# Nanobody substitutions against cysteine dioxygenase type I

The target is cysteine dioxygenase type I from Actinomycetota.

Target sequence: MTDIERPTHRDLTREELRELAQRIAADPAQWSAHVAHDPTQRTYAELLRDEHVDVWLICWSEDHDTGFHDHDLSCGAVAVVDGAVREERLVLGGEPTARVAGAGASFDFGAADIHRVLHHGDVPAVTIHAYSPPLVRMGSYLVEDDGTLQRHSVSYEEELRPLETAAG

Starting nanobody: QVQLQESGGGLVQAGGSLRLSCAASGSISSIYLMGWYRQAPGKLRELVAAIFRSGSASYADSVKGRFTISRDNAKNTVYLQMNSLKAEDTAVYYCNAKESIGGKATDYWGQGTQVTVSS

Co-folded model of the target and the binder:
């Protein structure tokens, strides 16, 4: 495990998470050994975990898609290493917003934000995701035709069923 | 199987430049990340630079601004342009390629090429 400068005695803010994700994304020693693509599903590798922070590498291709979700009690940030992802964010009382984030881009979100991240383009993508506190549960959402939301609480283990054993 | 052939190493004065090449051959269609590592005597092997098939490049802090990694996808060759060389850049440089098939990652390594920077 490579030492990465960060606060270690408290949870991180969204801004600190974004800076952390960007710093890890800029340092190939942190992630290059963990990149693995599977066309049938996203792959995940945990890069860092301590009492206050959880950092994952996620590899995307094809039509890989998180669906709409929140992060329960955790804030988060994403930094894009390669390729691109599309983030769609639900907005109370308005149309969902969307953006495409390519290599070098980043974004952050609060615990209550409901968003969806999906692979964008025809080049595989690699992203760094940082959360604080570490993920325990997430909310998975179904958006009905009339815009009604139905939230289902899931454990992050069920959602992130690790491909680390398959990658080795 | 993937074979990696490095070339371009040698002796160079401090402040000079050198260009390494790594040609990949064999079953290369699933390679999406290539890079350069280096290992000096008595030290651990360290990542220097990595480049995706897309052309996205990343660098170790110790070489940012001095080294440039690039690739020629038609030739399946990756280059490391090393400028403003310093004595601490002296090492054996290894080419690496990462293949992913069905979520299984496999690393391939070259034999290494010596870079020696004299003052």

All structures here are computed, as is every judgment of whether a change strengthens, weakens or preserves binding; none is measured.

## Round 1: Y32F and D107N

Predicted affinity with binder substitutions Y32F and D107N (numbered sequentially along the chain) is severely compromised. In CDR1, Y32 lies against target loop residues V35 and H37 and hydrogen-bonds to the V35 backbone, while D107 in CDR3 makes no lasting contact. The pair removes a hydroxyl and a charge, but the variant has no reliable docked structure, and neither change can be singled out.

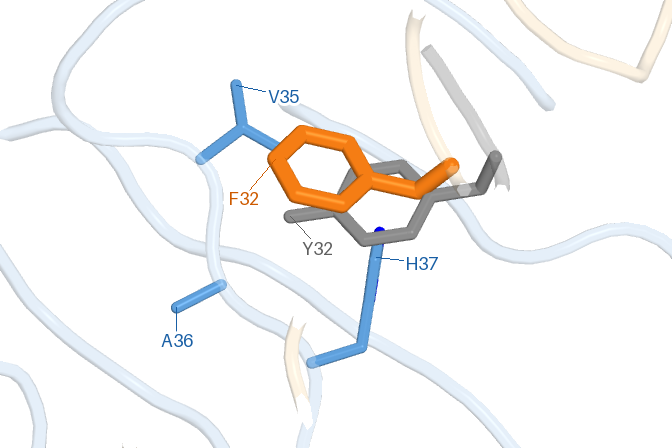
Y32F overlaid on the incumbent's pose near target V35, A36 and H37, with the old side chain gray, the new one orange and target residues blue. These views use one predicted model apiece and draw its polar contacts as dashes; the description keeps to bonds found in a majority of the models.

## Round 2: S54T and G103Q

Modelling S54T with G103Q suggests far poorer binding. S54 in CDR2 hydrogen-bonds to target D82, and G103 in CDR3 pairs backbone to backbone with target H37. Both replacements add bulk, and either might disturb these bonds, though the binding mode is too uncertain to tell.

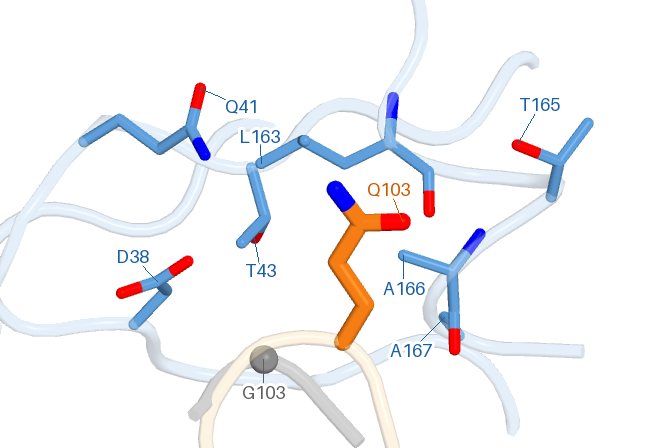
G103Q overlaid on the incumbent's pose near target D38, Q41 and T43.

## Round 3: F52S

F52S is a heavy loser for predicted binding. The CDR2 phenylalanine rests on target W31, V81, D82 and V126, a largely nonpolar patch spanning helix and strand. Serine probably leaves that patch uncovered, and no convincing complex forms in the model.

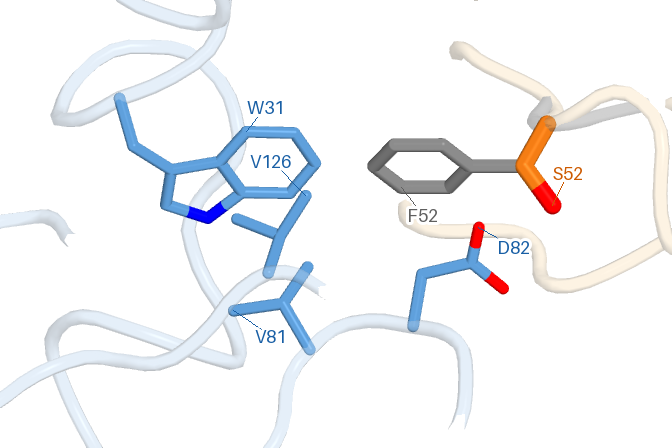
F52S overlaid on the incumbent's pose among target W31, V81, D82 and V126.

## Round 4: A105G

Expected affinity for A105G is sharply reduced. A105 in CDR3 only grazes target V35, so contacts do not explain why the variant fails to settle into a pose. Glycine may make the loop too flexible.

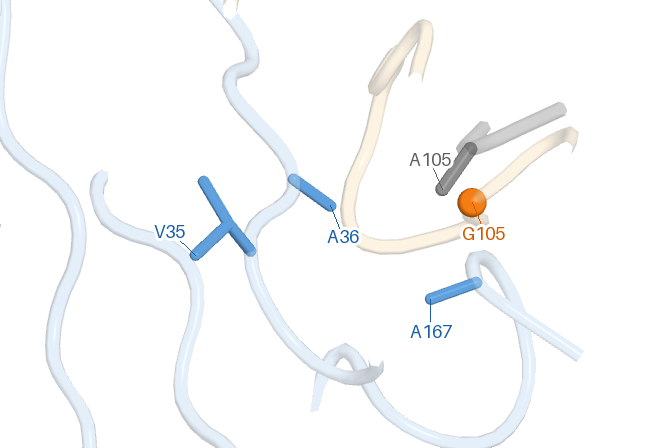
A105G overlaid on the incumbent's pose near target V35 and A36.

## Round 5: Y32V and F52Y

The calculation for Y32V with F52Y points to much weaker binding. Valine shortens the binder's reach toward target V35 and H37, while tyrosine brings a hydroxyl into the greasy patch around target W31. With two changes and no dependable pose, their shares of the loss are unknown.

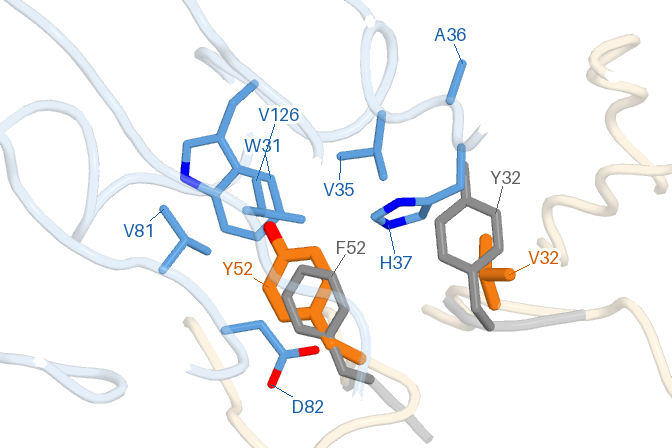
Y32V and F52Y overlaid on the incumbent's pose near target W31, V35, H37, V81, D82 and V126.

## Round 6: S56W

S56W counts as a major setback for predicted binding. S56 in CDR2 sits against target D82 and gives it a second hydrogen bond, alongside that of S54. The variant's placement is unresolved, but an indole is probably too large to serve this carboxylate as a compact polar group does.

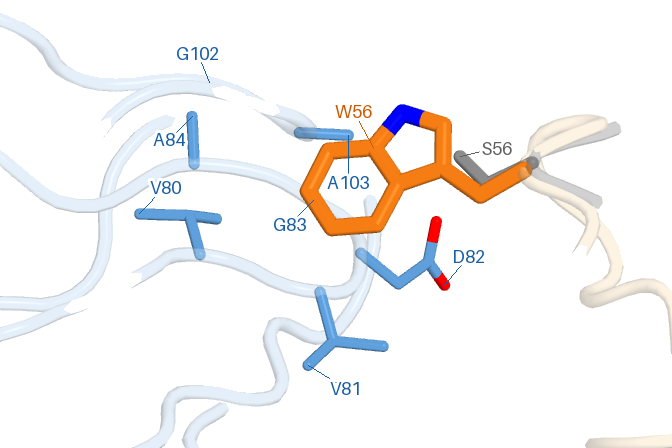
S56W overlaid on the incumbent's pose near target V81, D82 and A103.

## Round 7: L33H

Computed affinity for L33H is badly compromised. Binder L33 in CDR1 leans on the target helix at S32. A flat, polar imidazole may fit there less well than leucine's branched hydrocarbon, although no trustworthy complex is available to show it.

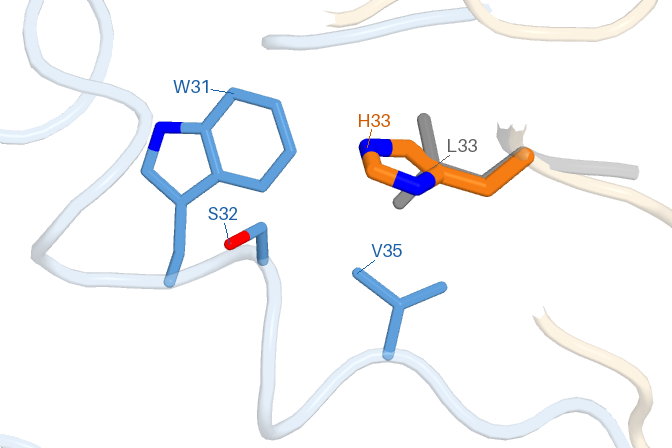
L33H overlaid on the incumbent's pose near target W31, S32 and V35.

## Round 8: A105W

Modelling A105W suggests much poorer binding. Tryptophan could in principle enlarge alanine's slight contact with target V35, yet the variant does not dock convincingly. Since glycine also fares badly, alanine may suit the shape of CDR3 or the limited space beside it.

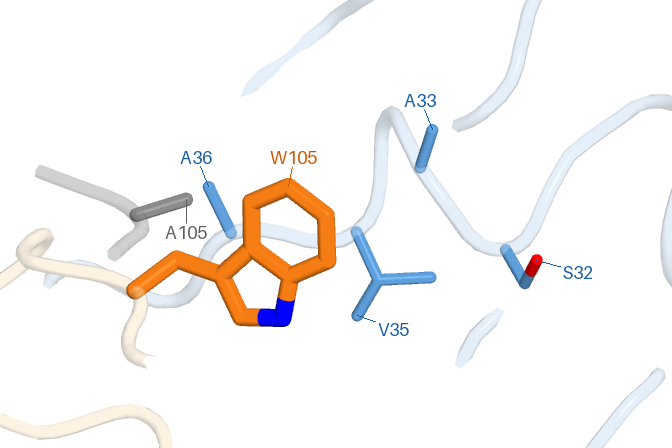
A105W near target S32, A33, V35 and A36.

## Round 9: S58F

S58F is a big winner for predicted binding. S58 in CDR2 touches target P28 and W31; phenylalanine keeps both contacts and also reaches V81. The ring probably covers nonpolar surface that serine leaves open, extending the patch that binder F52 occupies. This variant becomes the incumbent.

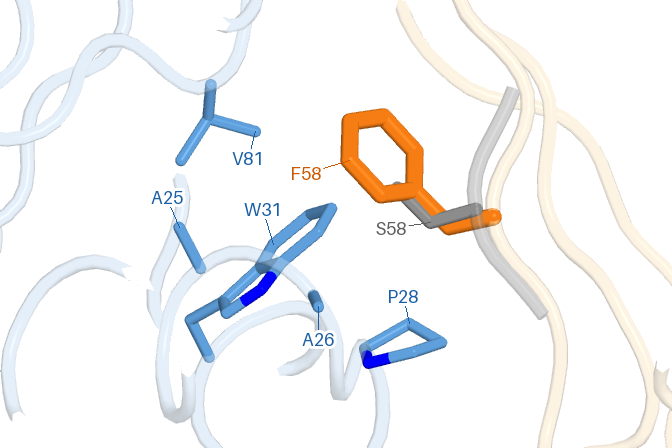
S58F beside target A25, A26, P28, W31 and V81.

## Round 10: L33N and S56K

Predicted affinity with L33N and S56K falls far below the incumbent's. Asparagine puts a polar amide where leucine meets target S32. Lysine complements the charge of target D82 but may be too long to replace serine's hydrogen bond. The pose is uncertain, and either change could be responsible.

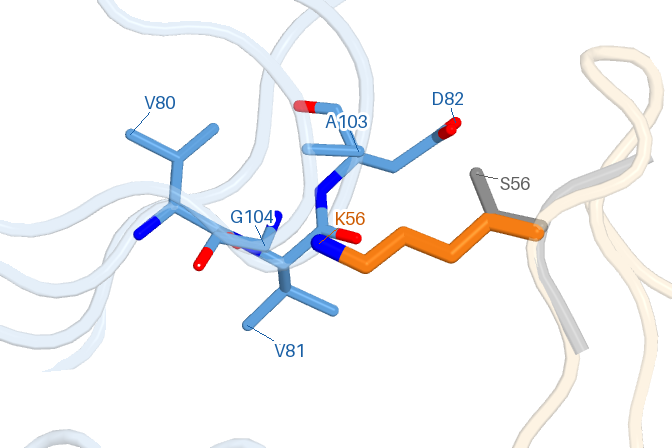
S56K overlaid on the incumbent's pose near target V81, D82 and A103.

## Round 11: F58L

The calculation for F58L indicates far weaker binding. Leucine is still hydrophobic, but no reliable arrangement replaces the ring's contacts with target P28, W31 and V81. Even serine supports a docked complex here, so shape seems to matter: a flat ring may lie along this surface where a branched chain fits awkwardly.

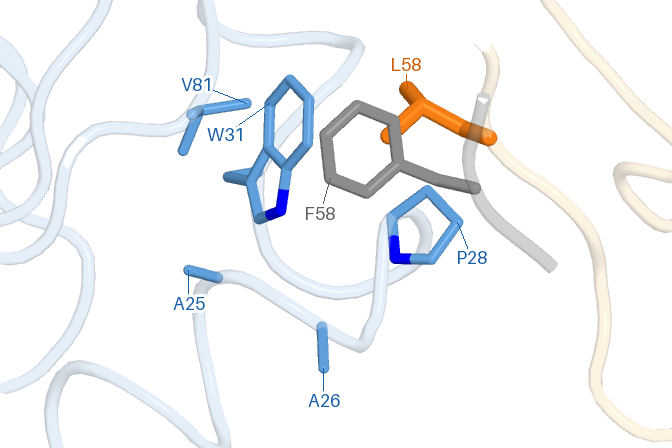
F58L beside target P28, W31 and V81.

## Round 12: F52W

F52W comes out as a large loss for predicted binding. It remains aromatic but yields no credible fit against target W31, V81, D82 and V126. With both a smaller and a larger residue faring poorly, the site appears closely matched to phenylalanine.

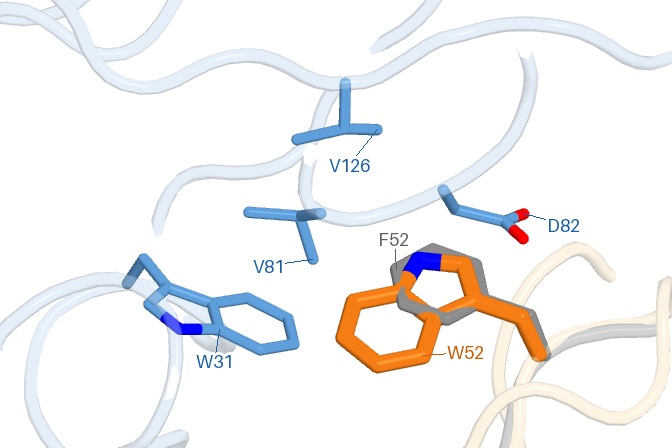
F52W overlaid on the incumbent's pose among target W31, V81, D82 and V126.

## Round 13: K98R and G103S

Expected affinity with K98R and G103S, both in CDR3, is improved. K98 simply rests on target S32, whereas R98 lies against target A33 and hydrogen-bonds to the backbone of S32, A33 and V35. Guanidinium has several donors, which suits the carbonyls exposed where a helix ends. At binder position 103, glycine's backbone bond to target H37 gives way to serine's hydrogen bonds with D38 and Q41.

Binder Y32 also shifts, losing both its bond and its packing with target V35 and picking up P124. The gain cannot be assigned to either substitution alone, and both enter the incumbent.

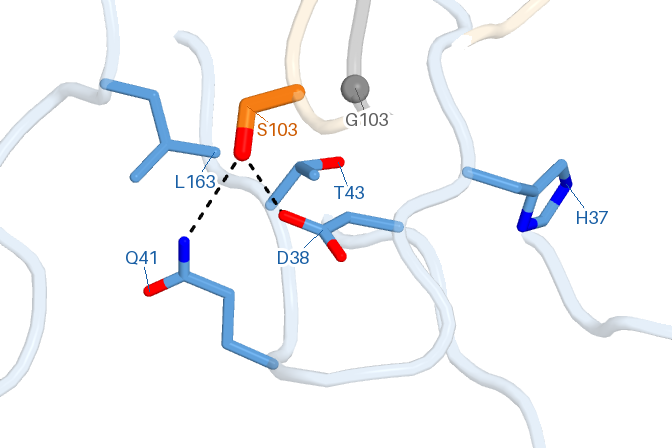
G103S near target H37, D38 and Q41.

## Round 14: Y32I

Modelling Y32I suggests better binding. The incumbent's tyrosine touches target H37 and P124; isoleucine keeps H37 and trades P124 for V35. With tyrosine's hydrogen bond already gone, a compact hydrophobe may sit more snugly on this loop. The earlier valine came with F52Y in a different background, so it is no direct comparison.

Y32I is carried forward, even though binder S100 stops packing against target H37 and S103 loses its hydrogen bond to target D38.

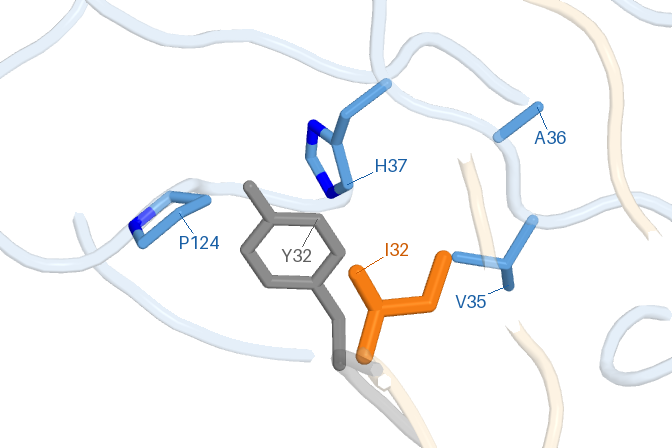
Y32I near target V35, A36, H37 and P124.

## Round 15: S56N

S56N is about neutral for predicted binding. Asparagine preserves serine's hydrogen bond to target D82 and adds one to the V81 backbone. The extra bond brings no evident benefit, perhaps because the amide must shed water to form it. The incumbent keeps S56.

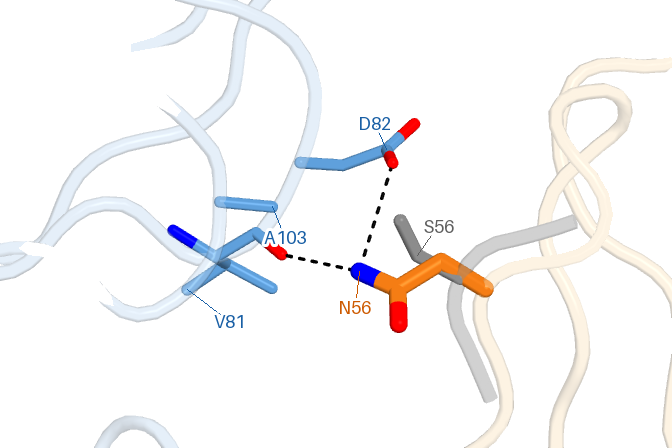
S56N near target V81, D82 and A103.

## What the target wants from a binder

The best design carries Y32I, S58F, K98R and G103S, and is predicted to bind far better than the start, with a confidently modelled interface.

Final nanobody: QVQLQESGGGLVQAGGSLRLSCAASGSISSIILMGWYRQAPGKLRELVAAIFRSGSAFYADSVKGRFTISRDNAKNTVYLQMNSLKAEDTAVYYCNARESIGSKATDYWGQGTQVTVSS

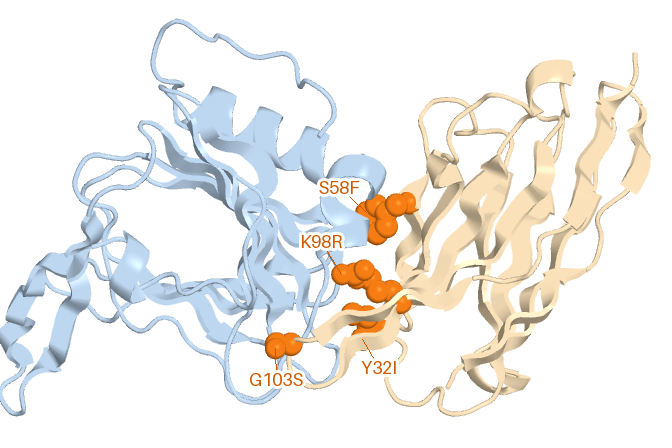
The whole final complex, with the target pale blue, the binder pale orange and side chains that differ from the start as orange spheres.

The predictions favor phenylalanine at binder positions 52 and 58, covering the target's P28, W31, V81 and V126, with framework L47 also on P28. Next to this patch, target D82 appears to want small hydrogen-bond donors: serine at binder 54, and serine or asparagine at 56.

Along the target's helix end and following loop, they favor aliphatic I32 against V35 and H37, and L33 against target S32. Binder R98 bonds to the target backbone, while S100 and S103 both bond to the backbone of H37 and touch A36 and D38, respectively. R98 and S103 are supported only as a pair.

The single substitutions argue against serine or tryptophan at binder 52, leucine at 58, tryptophan at 56, histidine at 33, and glycine or tryptophan at 105. Across these models, a close match in shape seems to matter more than added bulk or an extra hydrogen bond.